What a minibinder needs to hold a CGNR zinc finger protein

The target is the CGNR zinc finger domain-containing protein from *Verrucosispora sioxanthis*, and the binder is a 65-residue minibinder. Everything said here about binding, good or bad, is a prediction read from modelled structures, not a laboratory measurement.

The target's sequence: MAARAAALANAQLDNLTDLQALLSDQPGLRATVTTADVHRQRLVRQHLRKVFDDVAAGQEQQVVQRLNTLLARYRVRPTITGTSPADWHISLAAPGTPSSVAYLAATVWGLAVWLCQRGIDRLGVCAEPHCHTVFLDHDSNRRRRFCSERCATRAHVRAHRARQRATRS

The starting binder's sequence: DVDSLPLTPRDRRIARRYVERGYRILASDAELDPRTNILRVMILFAEPDDPPGGPELVLFMVPED

Co-folded model of the target and the binder:
């Protein structure tokens, strides 16, 4: 679910078709979403982007506060369910949570778990100025700066040209 | 389908009981913790017709082997 948080944070969500494309690997849920769900997904996208922006800004306390607020807002409330010990298990979403909200609860929870298990510096925002792509850093390197090799190459070329102009003066 | 999910026999039995009670899988995901090799499996179950219990979002923790 952490990867779904990054995908949502990066998604174009202008209409229902965009949301359905985002859910292409979840055909059951894709079939149930409506135009109202587009608005809800946009709000979560905004909040998730702020989490990544807080990481990039070194705002560790704000990252935790924002994620905890999101966990509460999307009704992540782990409970034991089941009629006997043989079938006791965890339900993550509060009772009565609609399916579209429960999916968002799972998404936020997945990002929160990622933060706790892999560390805060594994959430990244692309350093290329016109690319606002967020990413999860799976590599062993301390901090990945760019979402892709394409963006890294563009940044290197721009820096080289700037150094050439500075040496001319 | 429950049988295609990477679950222990116990957790698969629990998931089958949801399906037997009329729930269907709307969404599922599995995510590996690389430090512990524990696989987190999340399943969103929903009844298509009547919501008196509502949808269920369940989590299973599947250890290595």
């Amino acid at each position: 679910m952490a990867a779904r948080a990054a995908a949502l944070a990066n998604a174009q969500l202008d209409n229902l078709t965009d949301l359905q494309a985002l859910l292409s690997d979840q055909p059951g849920l894709r079939a149930t979403v409506t135009t109202a769900d587009v608005h809800r997904q946009r709000l979560v996208r905004q909040h998730l982007r702020k989490v990544f922006d807080d990481v990039a800004a070194g705002q560790e306390q704000q990252v935790v506060q924002r994620l905890n607020t999101l966990l509460a807002r999307y009704r992540v409330r782990p409970t034991i369910t089941g009629t006997s010990p043989a079938d006791w298990h965890i339900s993550l979403a509060a009772p009565g949570t609609p399916s579209s909200v429960a999916y968002l609860a799972a998404t936020v929870w997945g990002l929160a778990v990622w933060l706790c298990q892999r560390g805060i510096d594994r959430l990244g925002v692309c350093a290329e100025p016109h690319c606002h792509t967020v990413f999860l850093d799976h590599d062993s390197n301390r901090r990945r700066r760019f979402c892709s090799e394409r963006c890294a190459t563009r940044a290197h070329v721009r820096a080289h040209r700037a150094r050439q102009r500075a040496t001319r003066s | 389908d429950v049988d295609s999910l990477p679950l222990t026999p116990r957790d698969r039995r629990i998931a089958r009981r949801y399906v037997e009670r009329g729930y269907r899988i709307l969404a599922s995901d599995a995510e590996l913790d690389p430090r512990t090799n524990i696989l987190r499996v999340m399943i969103l179950f929903a009844e298509p017709d009547d919501p008196p219990g509502g949808p269920e979002l369940v989590l299973f923790m599947v250890p290595e082997d």

How does the starting design sit? Its helix 1 lies against the target's 85–89 stretch, where binder R10 and R13 hydrogen-bond to backbone, R17 faces D87, and I14 and Y18 pack on H89. Strand 1 runs past the target's Q26–L29, its first residues and R118. Strands 2 and 3 cover a largely apolar surface that includes L92, A102, Y103, A106 and W109, and binder L57 and L59 pair backbone to backbone with target L92 and I90.

What happens if the acid at position 31, in the binder's strand 1, becomes shorter through E31D? The mutant is expected to be a weaker binder, so the starting design remains the current lead. E31's side chain hydrogen-bonds to the backbone of target M1 and A2, while D31 keeps no steady contact. The charge is unchanged, so the likely problem is reach: aspartate is one carbon shorter.

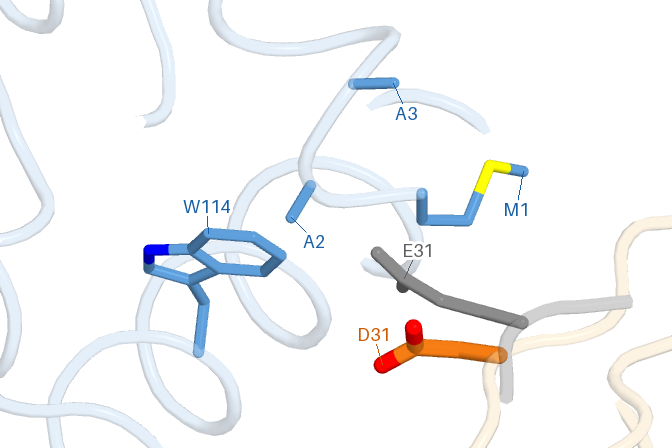
Close-up of E31D with target residues M1, A2, A3 and W114; the old side chain is gray, the new one orange and the target blue. Each close-up shows one of several predicted models, with close polar atoms joined by dashes; the description keeps to bonds found in a majority of the models.

What if the proline opening strand 3 is replaced and the chain's last residue changes too, as P55S + D65N? This pair is predicted to bind better, and it becomes the current lead. P55 only packs on target T97, P98 and S99. S55 pairs its backbone with G96 and T97, and its side chain hydrogen-bonds to T97's backbone. Serine's small polar side chain probably suits this edge better, though the two mutations were made together. Residue 65 touches nothing steadily in either form.

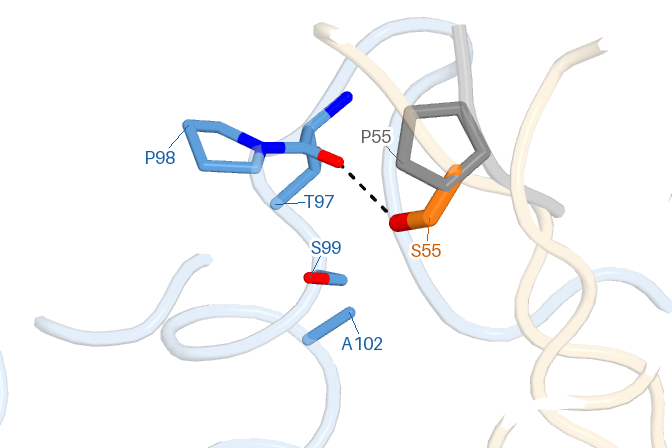
Close-up of P55S beside target residues T97, P98, S99 and A102.

Can strand 2 take a longer, more flexible side chain while a nearby loop gains an aromatic one, as L44M + G53Y? The prediction barely moves, and the current lead stays. L44 packs on target S99 and Y103; M44 shifts to L29, A102 and Y103. Y53 adds backbone hydrogen bonds with S99, but S55 loses its side-chain bond to T97's backbone. Gains and losses may simply offset each other.

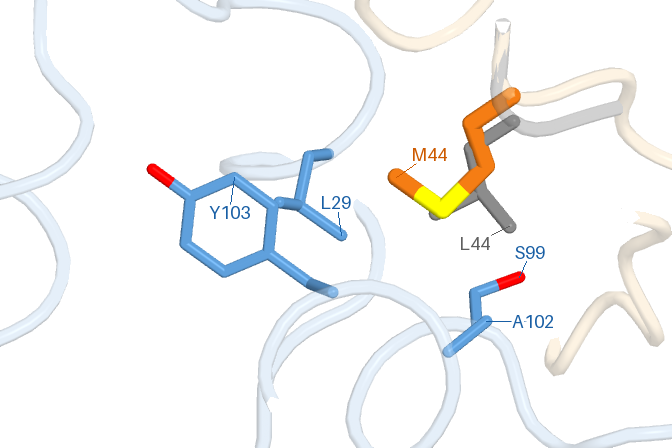
Close-up of L44M beside target residues L29, S99, A102 and Y103.

Does position 31 need its negative charge, or will E31Q do? The computed binding is about the same, so the mutation is not carried forward. In this model E31 makes only light contact with target M1, A2 and W114, and Q31 does likewise, also brushing G110 and V113. Glutamine matches glutamate in length, which may matter more here than charge.

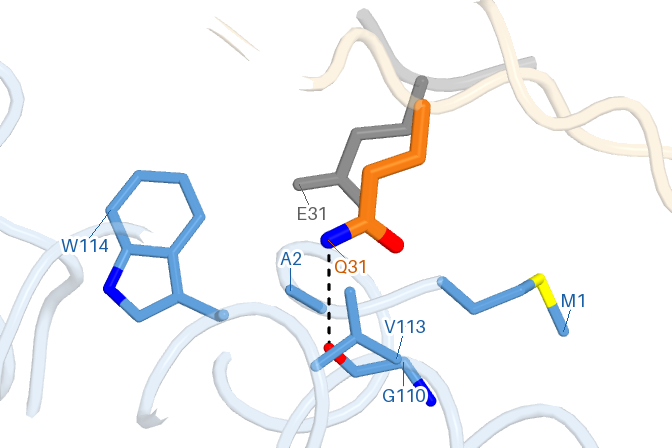
Close-up of E31Q beside target residues M1, A2, G110, V113 and W114.

What does a smaller residue do at position 44 if a loop arginine is also swapped, as R35Y + L44V? No clear change is predicted, and the current lead holds. Y35 gives up R35's hydrogen bond to target Q117, and V44 packs on A102 instead of S99 and Y103. Elsewhere, E56 gains packing on A94 while D33 loses its packing on Q117. The losses look as though they should cost something, so the contacts do not fully explain the level result.

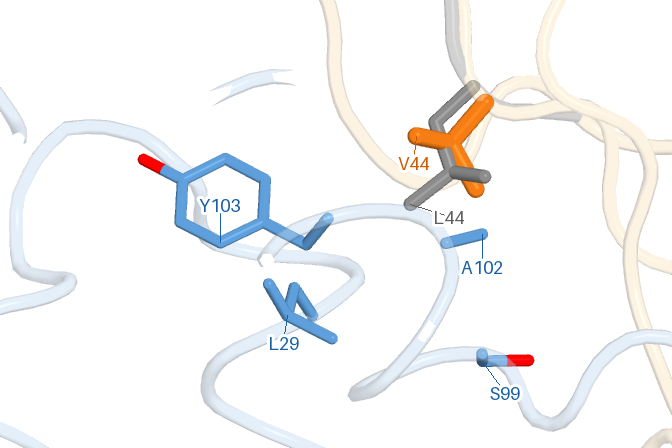
Close-up of L44V beside target residues L29, S99, A102 and Y103.

And a large aromatic ring at the same place, L44F alone? This mutant is expected to be a weaker binder, and the current lead is kept. F44 reaches more of the target than L44 does, packing on M1, A102, Y103 and A106, yet binder A27 loses its packing on Y103. The ring's bulk may disturb its surroundings more than its added contact repays.

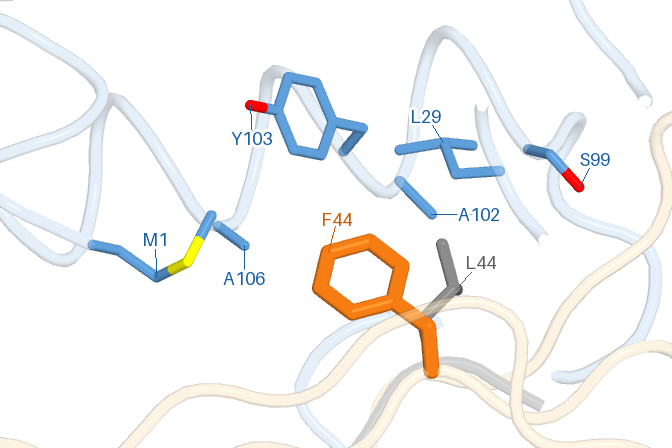
Close-up of L44F beside target residues M1, L29, S99, A102, Y103 and A106.

Still on strand 2, is a positive charge useful at position 40, or would R40Q serve? The mutation is expected to help, and the design carrying it becomes the current lead. R40 packs on target V113; Q40 hydrogen-bonds to W109 instead. A neutral polar side chain probably suits this mostly uncharged patch better than a full charge does.

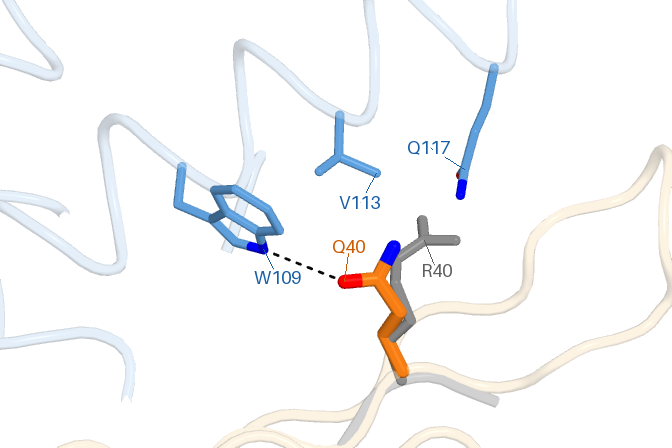
Close-up of R40Q beside target residues W109, V113 and Q117.

What if both long strands change at once, with S28G + D33L + L57P? The triple mutant is predicted to bind about as well as the current lead, which stays in place. G28 keeps the backbone hydrogen bond to target Q26, but L33 gives up D33's hydrogen bond to Q117. P57 still pairs with L92 while losing the backbone bond to S91. E31 gains contacts with M1 and A2, and M42 loses L92 and W109. Such mixed changes may balance out, and no single mutation can be judged from them.

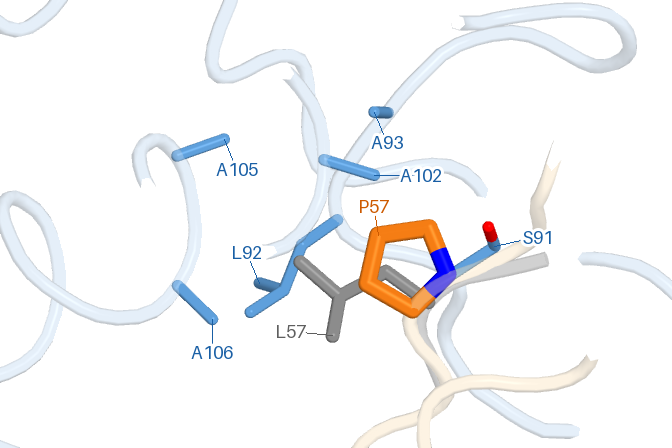
Close-up of L57P beside target residues S91, L92, A93, A102, A105 and A106.

With glutamine now at position 40, how does E31Q fare? It is predicted to be neither better nor worse, and the current lead is unchanged. E31 packs on target W114; Q31 packs on M1 and G110 and hydrogen-bonds to the backbone of A2 and G110. The extra polar contacts bring no visible gain, perhaps because giving up the charge or the tryptophan contact offsets them.

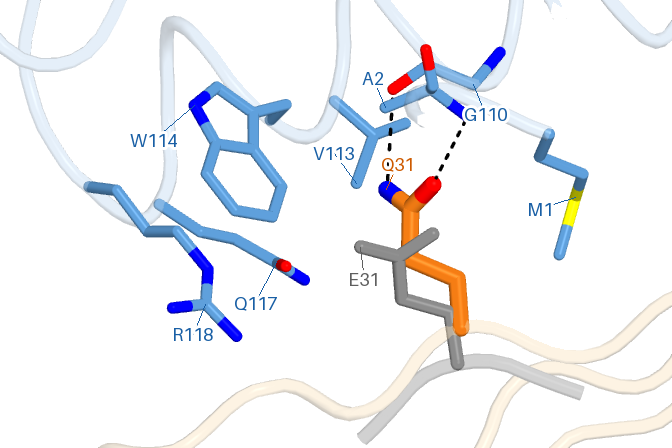
Close-up of E31Q beside target residues M1, A2, G110, V113, W114, Q117 and R118.

Does the arginine at the start of strand 1 matter, if R24A trims it away? Hardly at all: predicted binding is about the same and the current lead stays. Neither R24 nor A24 has a steady contact with the target, which fits the flat result.

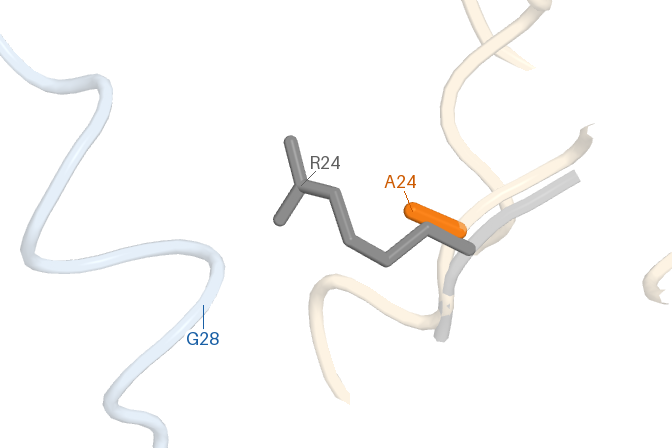
Close-up of R24A beside target residue G28.

What follows from changing charge at three places, D29V + P34K + L44R? The combination is predicted to bind far worse, and the current lead stands. In the lead, D29 hydrogen-bonds to the backbone of target M1, P34 packs on R118 and L44 packs on S99 and Y103. The model of the mutant is too uncertain to read replacement contacts. Removing an acid near R4 and placing positive charges near R118 and the apolar patch are plausible troubles, but the blame cannot be divided.

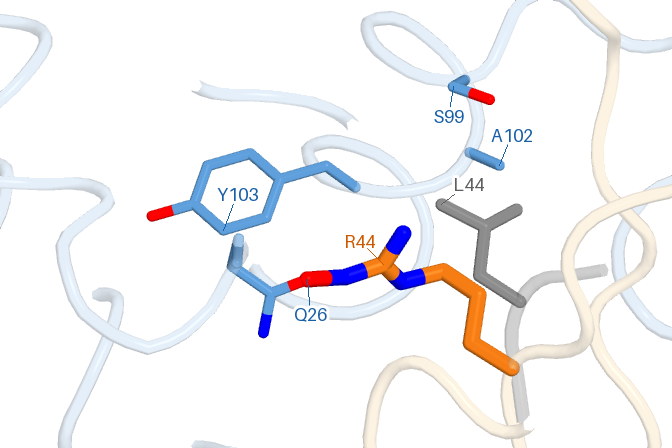
Close-up of L44R beside target residues Q26, S99, A102 and Y103.

Can helix 1 and strand 3 be changed together, with I14K + E56Y + L57M? This triple is also expected to be a much weaker binder, so nothing is carried forward. The new residues are well occupied: K14 still packs on target D87 and H89, Y56 touches T81, S91, A94 and P95, and M57 keeps its pairing with L92. But binder R10 loses its hydrogen bonds to the backbone of P85, A86 and W88. That loss may be part of the cost, perhaps through the new positive charge nearby.

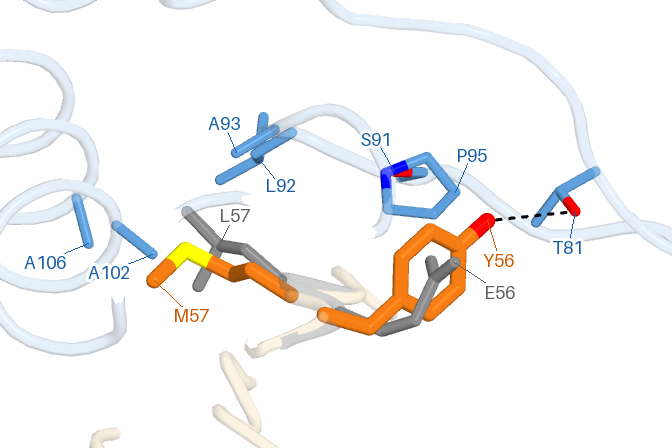
Close-up of L57M and E56Y beside target residues T81, S91, L92, A93, P95, A102 and A106.

What about a smaller residue in strand 2 and less negative charge further along, M42V + E56R + E64Q? The trio is predicted to bind better and becomes the current lead. V42 keeps only target M1, giving up M42's packing on L92, A106 and W109. R56 trades E56's hydrogen bond to S91 for packing on P95, Q64 touches nothing steadily, and Q40 gains packing on M1. The listed contacts do not clearly explain the gain, and none of the three can claim it alone.

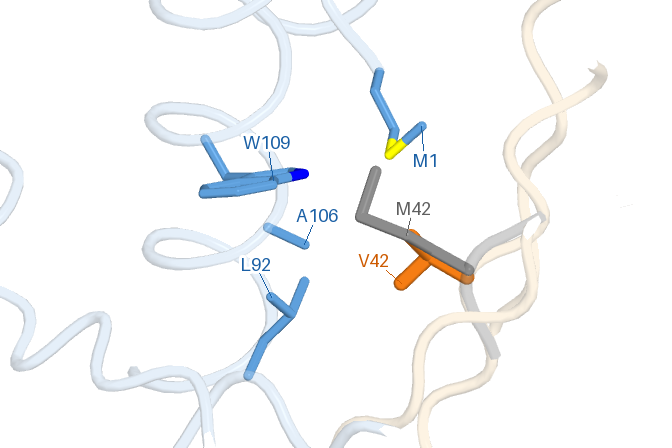
Close-up of M42V beside target residues M1, L92, A106 and W109.

Would strand 1 benefit from an aromatic residue, tried as E31Q + L32F + M61L? The outcome is about level, and the current lead remains. Q31 trades E31's packing on target W114 for M1 and G110, F32 keeps the backbone hydrogen bond to R118, and residue 61 has no steady contact before or after. Q40 loses its packing on M1. An unchanged backbone bond at position 32 is consistent with a small effect.

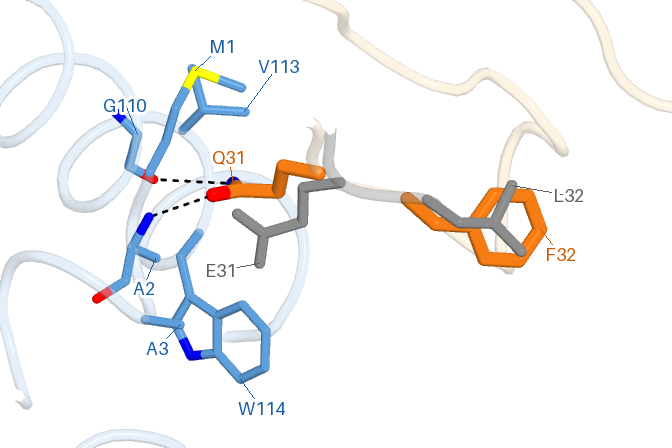
Close-up of E31Q and L32F beside target residues M1, A2, A3, G110, V113 and W114.

And M61L by itself? It makes no real difference to the prediction, and the current lead stays. Both side chains lack steady target contact, and one apolar residue replaces another, so little change is unsurprising. R35 gains packing on target Q117, without evident benefit.

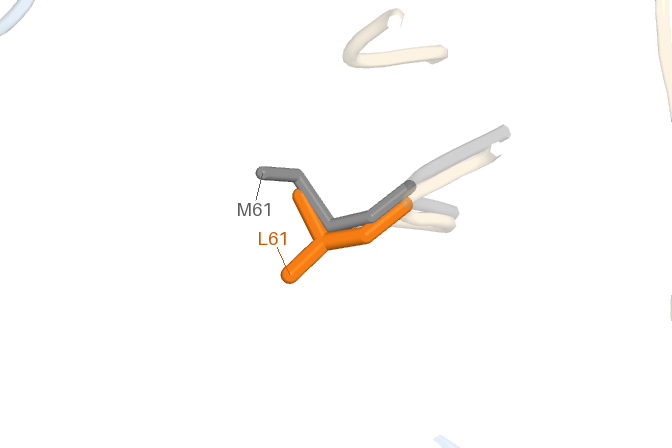
Close-up of M61L, with no target residue near enough to be drawn.

Is the loop proline before strand 3 needed, or can P52A replace it? Predicted binding holds steady, and the mutation is not adopted. Neither residue touches the target steadily. Binder G53 gains backbone pairing with S99, but that does not register as an improvement.

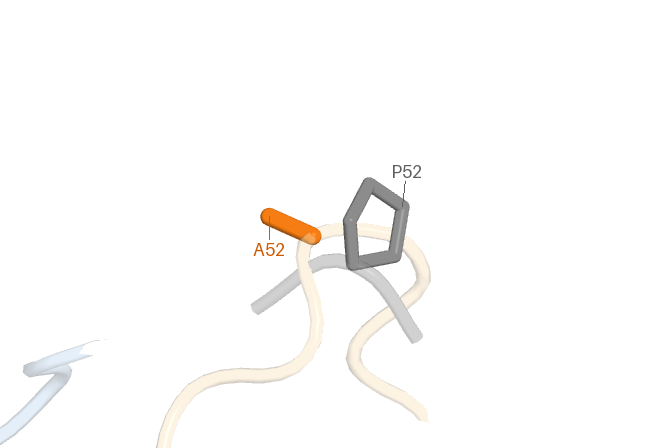
Close-up of P52A, with no target residue near enough to be drawn.

How do three apolar replacements behave together, R17F + L44I + L57Y? They are predicted to bind far worse, and the current lead is retained. F17 loses R17's light contact with target D87, I44 packs on A102 and Y103, and Y57 keeps its pairing with L92 while touching A105. Most contacts survive, so they do not account for so large a drop. Losing a positive charge opposite D87 may contribute, but nothing isolates it.

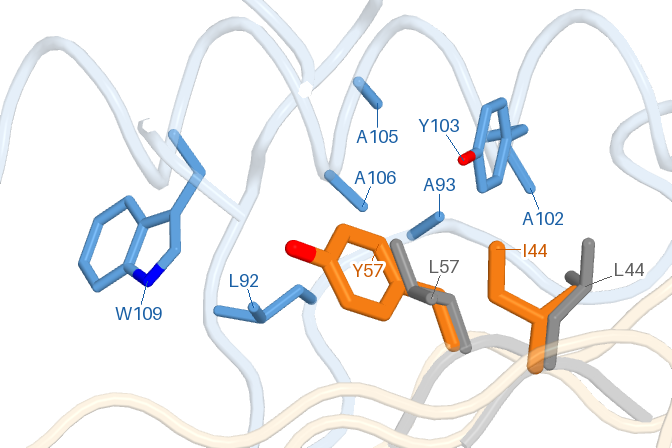
Close-up of L57Y and L44I beside target residues L92, A93, A102, Y103, A105, A106 and W109.

Finally, what do E31Q + L32F do without any change at position 61? They are expected neither to help nor to hurt, so the current lead stands. Q31 again reaches target M1, A2 and G110 in place of W114, F32 keeps its backbone bond to R118, and Q40 loses M1. The gains and losses probably cancel.

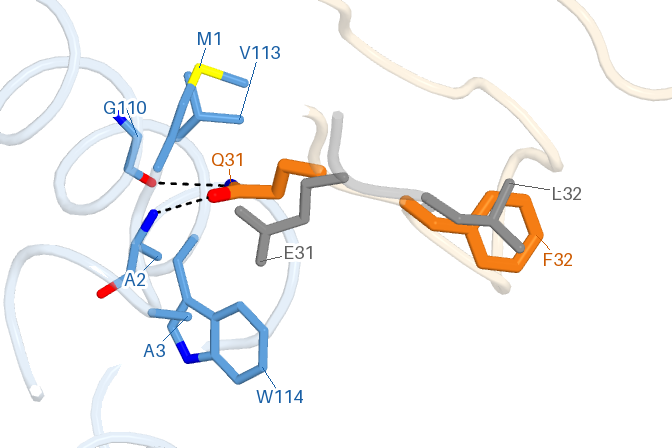
Close-up of E31Q and L32F beside target residues M1, A2, A3, G110, V113 and W114.

The best design overall is therefore the one carrying P55S, D65N, R40Q, M42V, E56R and E64Q, and it is predicted to bind far better than the start.

The final binder's sequence: DVDSLPLTPRDRRIARRYVERGYRILASDAELDPRTNILQVVILFAEPDDPPGGSRLVLFMVPQN

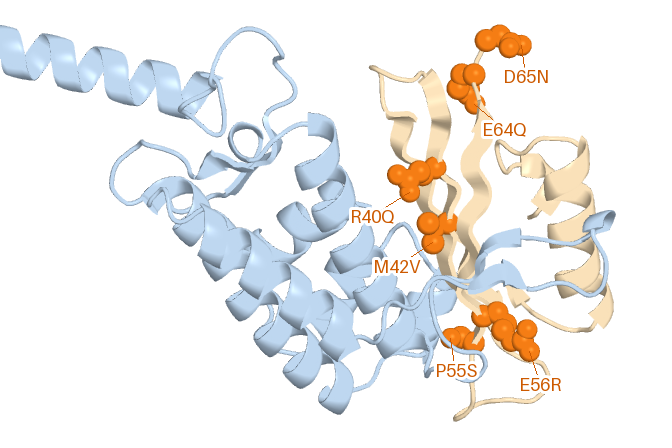
The whole final complex, with the target pale blue, the binder pale orange and the side chains that differ from the start shown as orange spheres.

What, then, does this target want from a binder? The predictions favor a helix that keeps R10 on the backbone of target P85, A86 and W88, with I14 and Y18 against H89. Position 31 favors a long polar side chain: glutamate and glutamine come out level, while aspartate appears too short. Position 40 favors neutral glutamine over arginine, the clearest single gain.

Position 44 wants a mid-sized apolar side chain. Leucine serves well, methionine and valine are tolerated in pairs, and phenylalanine is predicted to hurt; arginine and isoleucine appear only in combinations that fail badly, so their own effects stay open. At position 55, serine beside target G96 and T97 looks favorable, though it arrived with D65N. Valine at 42 and arginine at 56 belong to a helpful trio whose credit cannot be split. Leucine at 57 is the safe choice: proline is tolerated in one combination, while methionine and tyrosine occur only in much weaker ones.

Positions 24, 52 and 61 have no steady contact, and changing them alone moves little. The predictions advise against shortening the acid at 31, crowding position 44 with a ring, or changing several contact residues at once and expecting the contact list alone to reveal the cost.